The target is a DUF5655 domain-containing protein from Bullifex porci. Its binding site centres on a helical stretch from K108 to S123, along with the loop from P75 to L81, strand residue W94, and loop residues P30 and V31.

Target sequence: MNNEQAFFQYREWAEDIYNDLKKKLISSFPVVNIRVQKTQITFSNTRVFGCVSFLKVVKKSETRSPYIVLTLGLPYALSSLRVKAMTEPYPGRWTVHIPIFDSKEIAKELLSWIKEAYLFAESK

Starting binder, a nanobody: QVQLVESGGGVVQPGRSLRLSCAASGSISSIVLMGWYRQAPGKQRELVASIFTGDGFTNYADSVKGRFTISRDNSKNTMYLQMNSLKPEDTAVYYCYAFTAITLGIRIIKAEQYWGQGTQVTVSS

A model of the two together, with the target as the first chain:
Amino acid sequence: MNNEQAFFQYREWAEDIYNDLKKKLISSFPVVNIRVQKTQITFSNTRVFGCVSFLKVVKKSETRSPYIVLTLGLPYALSSLRVKAMTEPYPGRWTVHIPIFDSKEIAKELLSWIKEAYLFAESK
Amino acid sequence: QVQLVESGGGVVQPGRSLRLSCAASGSISSIVLMGWYRQAPGKQRELVASIFTGDGFTNYADSVKGRFTISRDNSKNTMYLQMNSLKPEDTAVYYCYAFTAITLGIRIIKAEQYWGQGTQVTVSS
Repeated sequence: MNNEQAFFQYREWAEDIYNDLKKKLISSFPVVNIRVQKTQITFSNTRVFGCVSFLKVVKKSETRSPYIVLTLGLPYALSSLRVKAMTEPYPGRWTVHIPIFDSKEIAKELLSWIKEAYLFAESK
Repeated sequence: QVQLVESGGGVVQPGRSLRLSCAASGSISSIVLMGWYRQAPGKQRELVASIFTGDGFTNYADSVKGRFTISRDNSKNTMYLQMNSLKPEDTAVYYCYAFTAITLGIRIIKAEQYWGQGTQVTVSS
């Protein structure tokens, strides 16, 4: 069992979503380094541009299904209903958290935000 | 190095339209993404719209979807933002931005971000 499989042990629904995200990242970008940590899986080029985790960003009363969270680093605040939490840990750097309930949500809009995060991580 | 020059800002009444332009010059062949962000007094800088130079894919902030349209004229290296049905909440300084990517083969070896000096848009009666 590889580190990614261990991260999703007993959460096959989440591993399916993650595998689709991973496939789309690898097909969209020339360099995607993947590192499995205790509470997150990070994606990087020269720097981390995003990560996947089980961070709780949606109130239990407001969700009807489990989800994973994609976290992105961006050079601006992102005004979207899909962003459930957002912080500015440093001036000019926003961390945005986007829950993903279904692989169908990994579409052009989300991929474009990932592309911006990818470029931002490369640009310093 | 890339220079970005915005134009087209002004004062308009609610419900009216404006068209912003962003002319890019310098080392423009490496531009892979252009867009607009805005900042109102006391507010965070937020994405308005962006466009990728390769496939032309566009993004919009939820607050402007259906009202604003981003486009690019590749022959003039100019990006446009058509802003229809303007609201007082759209009042802000609008900044053009661009990301460049320089590659060796398929690998990005240098990426940089650039932004303009901004153009004021004021929507008031």

All structures and binding outcomes here are computer predictions, not measurements. Numbering runs sequentially along each chain, without an antibody scheme. Each candidate mutates the incumbent, the best binder so far.

Problem: CDR2 residue F57 rests on target K108, E109 and S112, and binder N59 hydrogen-bonds to target S112. Would F57H with N59R bind better or worse than the incumbent?

Solution: Far worse, in the prediction, with no reliable pose. Histidine offers less nonpolar surface and arginine may crowd the helix, but either could be responsible.

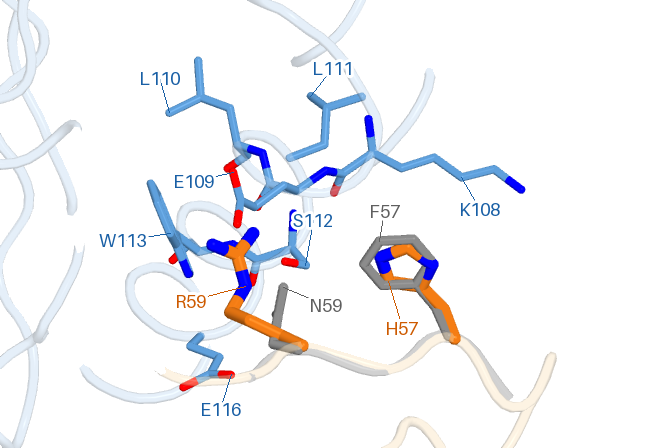
F57H and N59R overlaid on the incumbent's pose near target K108, E109 and S112, with old side chains gray, new ones orange and target residues blue. Each close-up shows one of several predicted models, with close polar atoms joined by dashes; the text follows the consensus of the predictions, so the two can differ.

Problem: CDR2 residue S50 hydrogen-bonds to target E116, while CDR3 residue R107 grazes target V31. Rate S50H with R107K.

Solution: Most likely harmful to predicted binding, and the pose is uncertain. R107K keeps its charge, so suspicion falls on a ring too bulky for serine's place.

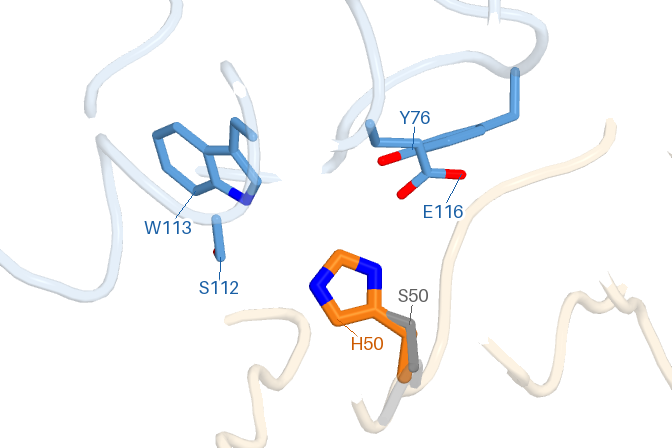
S50H near target Y76, W113 and E116.

Problem: CDR1 residue L33 lies against target E116 and L119, and CDR3 residue A111 against target E122 and S123. Do L33R and A111Y strengthen binding?

Solution: No, predicted binding gets much weaker, without a dependable pose. Both larger side chains may overfill close contacts.

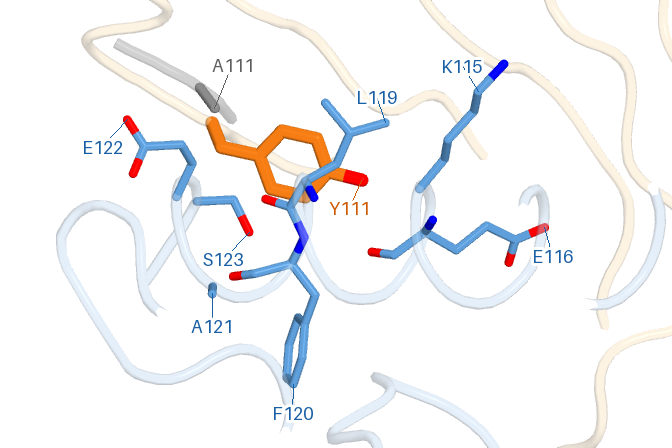
A111Y overlaid on the incumbent's pose near target E122 and S123.

Problem: CDR2 residue F52 covers target S112 and K115, and CDR3 residue I108 meets target Y118 and E122. Do F52Y and I108T leave binding unchanged?

Solution: No, computed binding drops sharply and the placement is unclear. Each adds a hydroxyl to a nonpolar side chain, but their effects cannot be separated.

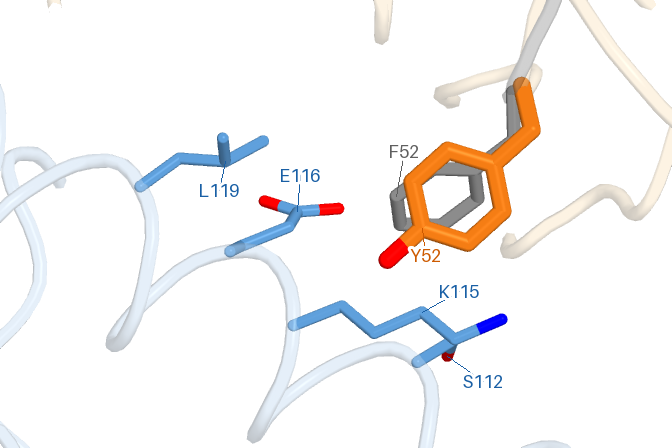
F52Y overlaid on the incumbent's pose near target S112 and K115.

Problem: Would I108V alone, shortening the side chain against target Y118 and E122, be preferred?

Solution: No, the incumbent is predicted to bind better. No pose is trustworthy, so the contacts cannot explain why losing one carbon hurts in this version of CDR3.

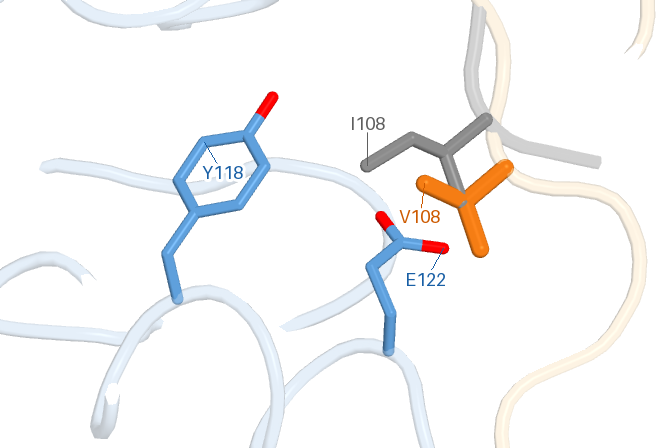
I108V near target Y118 and E122.

Problem: Binder F57 sits on target K108, E109 and S112, while CDR3 residue I109 has no steady partner. Is binding worse or better with F57K and I109T?

Solution: Much worse, as modelled, with no settled pose. Lysine could pair with target E109, but it sacrifices the ring and may repel target K108. I109T may also contribute.

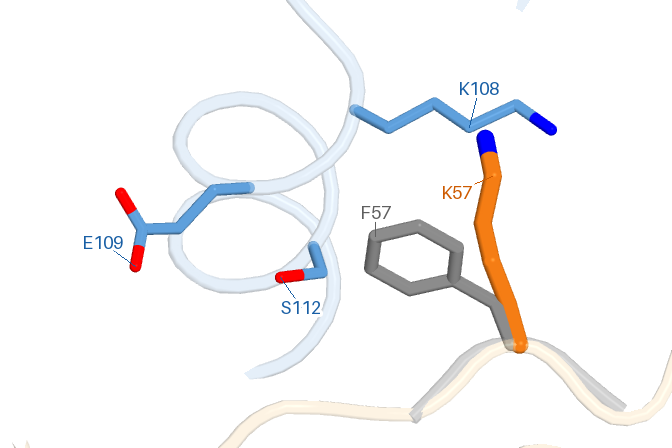
F57K overlaid on the incumbent's pose near target K108, E109 and S112.

Problem: Binder F52 and F57 together cover the target helix from K108 to K115. Would F52E with F57L bind better or worse?

Solution: Worse, by prediction, and the pose is doubtful. Any attraction between glutamate and target K115 apparently fails to repay the loss of two rings.

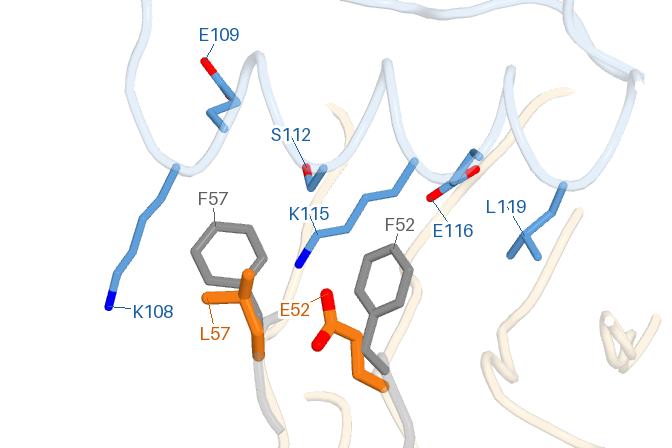
F52E and F57L overlaid on the incumbent's pose near target K108, S112 and K115.

Problem: Rate N59Y, which replaces the binder amide that hydrogen-bonds to target S112.

Solution: Most likely very harmful to predicted binding, with no convincing pose. Together with N59R, this suggests that the spot suits a compact polar side chain.

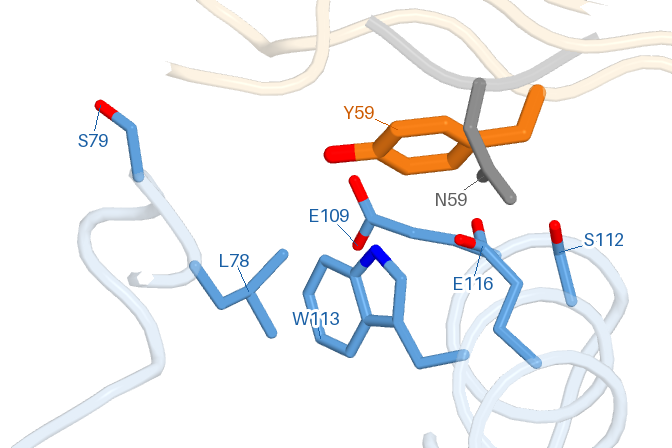
N59Y near target S112, W113 and E116.

Problem: Binder F57 contacts target K108, E109 and S112, and CDR3 residue I106 rests on target P30. Do F57Y and I106L strengthen binding?

Solution: Yes, predicted binding strengthens, and this candidate becomes the incumbent. Binder Y57 stays against target K108 and S112 and adds a hydrogen bond to the backbone of target E109. Binder L106 only brushes target P30, and binder F99 loses target P75. Keeping the ring while gaining a bond plausibly explains the gain, though neither mutation is tested alone.

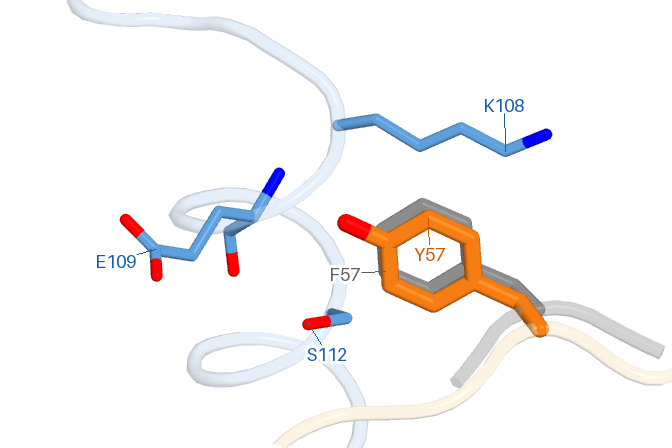
F57Y near target K108, E109 and S112.

Problem: CDR3 residue F99 nestles against target L119 and F120. Does F99R leave binding unchanged?

Solution: No, predicted binding falls steeply and no clear pose emerges. A charge is probably costly against this hydrophobic pair.

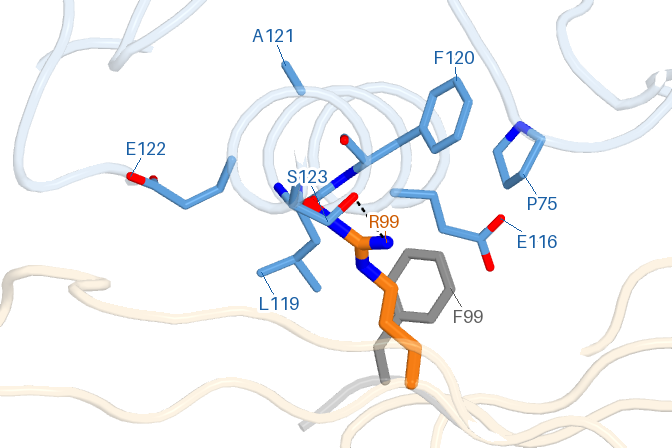
F99R near target L119 and F120.

Problem: Would F99K, at the same contact with target L119 and F120, be preferred?

Solution: No, the incumbent is expected to bind far better, and this candidate has no secure pose. Lysine's slimmer chain likely shares arginine's drawback, putting charge where a ring packed.

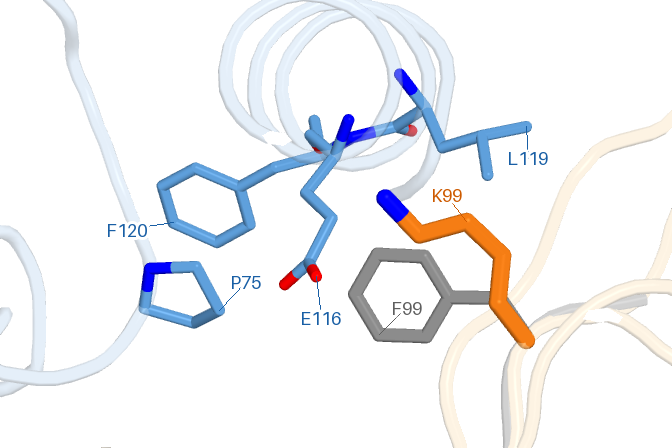
F99K overlaid on the incumbent's pose near target L119 and F120.

Problem: Binder L33 contacts target E116 and L119, while binder L106 skims target P30. Is binding worse or better with L33G and L106I?

Solution: Far worse, as computed, with the placement unresolved. L106I merely restores the starting residue, so a gap left by glycine beside target L119 is the likelier cause.

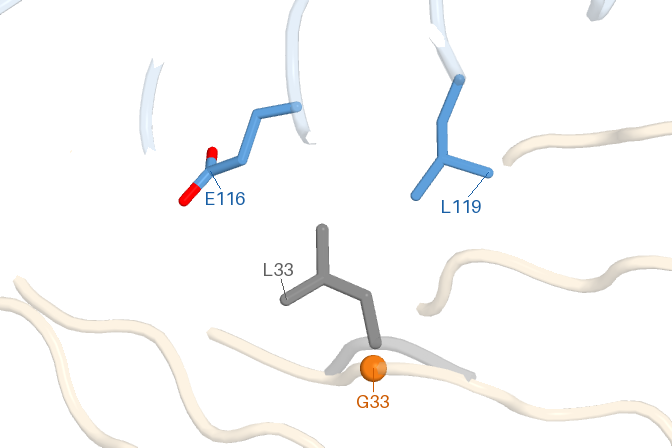
L33G overlaid on the incumbent's pose near target E116 and L119.

Problem: Binder Y97, at the base of CDR3, both leans on and hydrogen-bonds to target Y76. Binder R107 now grazes target P30. Would Y97L with R107S bind better or worse?

Solution: Much worse, in the prediction, without a reliable pose. Leucine lacks both ring and hydroxyl, which probably matters more than the marginal arginine contact.

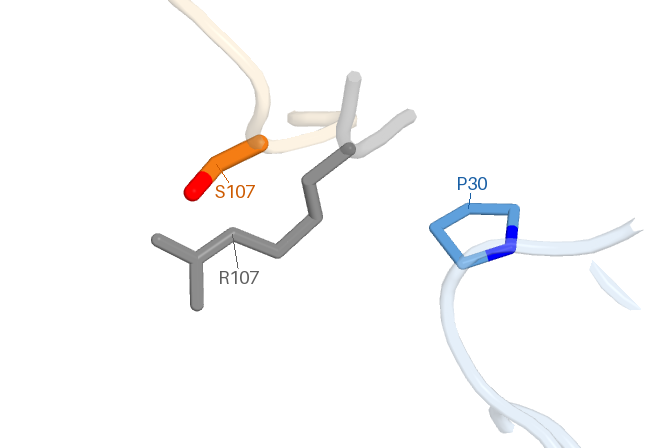
R107S overlaid on the incumbent's pose near target P30.

Problem: Binder S50 bonds to target E116, and binder Y57 lies on target K108 and S112 while bonding to the backbone of target E109. Rate S50E with Y57P.

Solution: Most likely very harmful to predicted binding, and the pose is uncertain. Glutamate may repel target E116, while proline removes the aromatic contact and could distort CDR2.

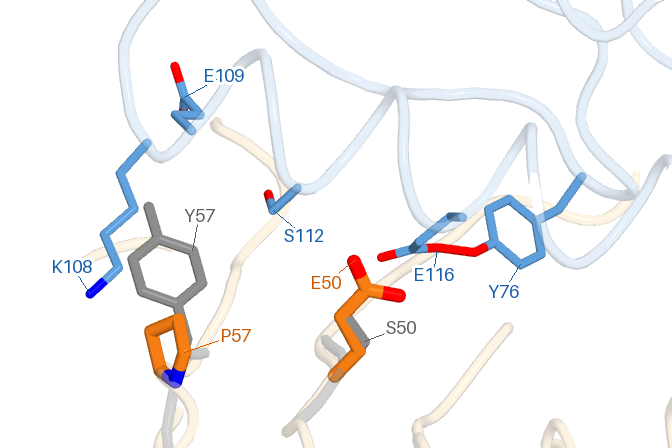
S50E and Y57P overlaid on the incumbent's pose near target E109, S112 and E116.

Problem: Binder L106 brushes target P30, and binder I108 now rests only on target Y118. Do L106D and I108S strengthen binding?

Solution: Yes, modelled binding strengthens, and both mutations join the incumbent. Binder D106 has no steady contact, binder S108 grazes target V31, and binder Q113 gains packing against target S123. These contacts explain little. Since I108V hurt earlier, the gain may depend on the surrounding mutations and how the loop settles.

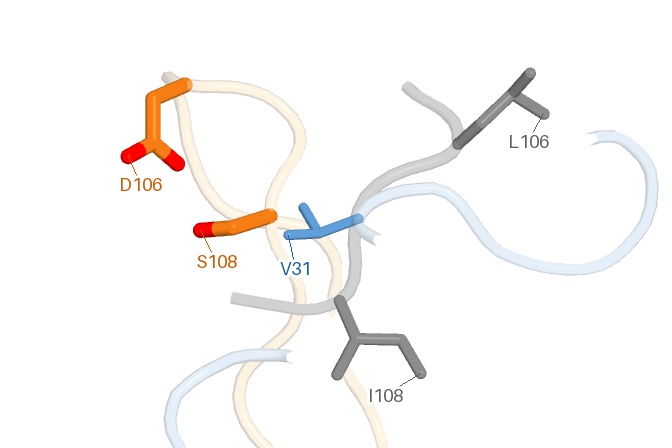
L106D and I108S near target V31, with the previous binder overlaid on the new pose.

Problem: CDR3 residue Q113 touches target F120 and S123, hydrogen-bonding to the latter. Does Q113A leave binding unchanged?

Solution: No, predicted binding goes up, and Q113A is carried forward. Alanine makes only faint contact with target S123, so the contacts do not account for the gain. Perhaps the glutamine cost more to accommodate than its bond returned.

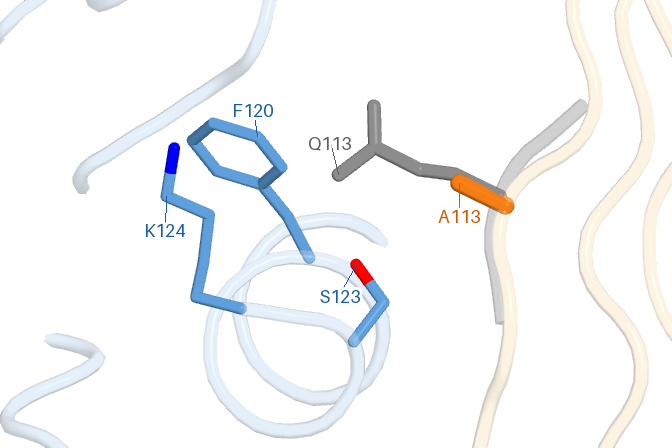
Q113A near target F120 and S123.

Problem: Binder S50 bonds to target E116, and binder F52 covers target S112 and K115. Would S50D with F52L be preferred?

Solution: No, the incumbent is predicted to bind far better, and no credible pose appears. Aspartate likely repels target E116, and leucine may cover the helix less well than a ring.

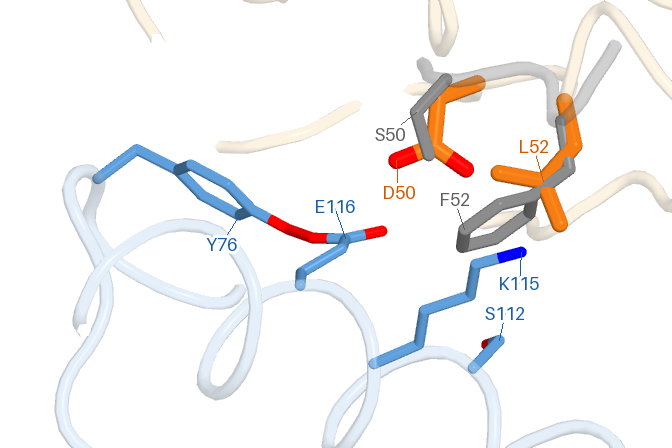
S50D and F52L near target S112, K115 and E116.

The best design carries F57Y, I106D, I108S and Q113A. It has a confidently modelled interface and is predicted to bind far better than the start.

Final sequence: QVQLVESGGGVVQPGRSLRLSCAASGSISSIVLMGWYRQAPGKQRELVASIFTGDGYTNYADSVKGRFTISRDNSKNTMYLQMNSLKPEDTAVYYCYAFTAITLGDRSIKAEAYWGQGTQVTVSS

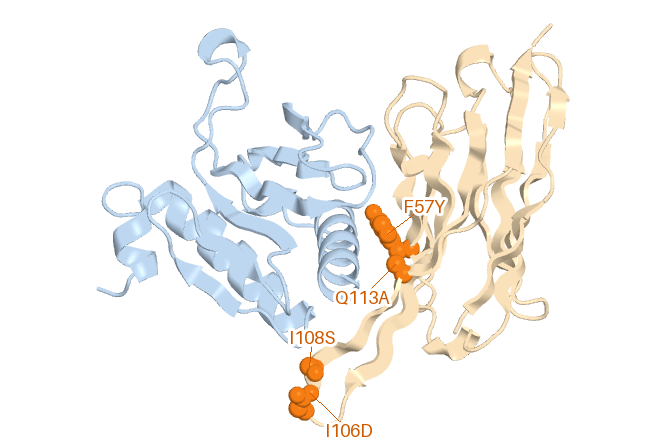
The final complex, with the target pale blue, the binder pale orange and side chains that differ from the start as orange spheres.

The predictions favor nonpolar binder residues V32, L33 and F99 around target L119, with F99 also meeting target F120. Along the same helix, they favor binder rings F52 and Y57, and compact polar S50 and N59 bonding to target E116 and S112. Binder D55 adds a salt bridge to target K108, and small A111 fits against target E122 and S123.

Beside the helix, binder Y97 pairs with target Y76. Framework residues R45, L47 and D62 make backbone hydrogen bonds with the target's P75 to L81 loop, and binder Q44 bonds to target W94, though these framework positions go untested. At the binder's periphery, the predictions favor polar D106 and S108 together, and alanine at 113.

They disfavor positive charge at binder position 99 and a bulky residue at 59 most clearly. On evidence from paired mutations only, also avoid acids or bulk at 50, arginine or glycine at 33, and loss of the rings at 52, 57 and 97.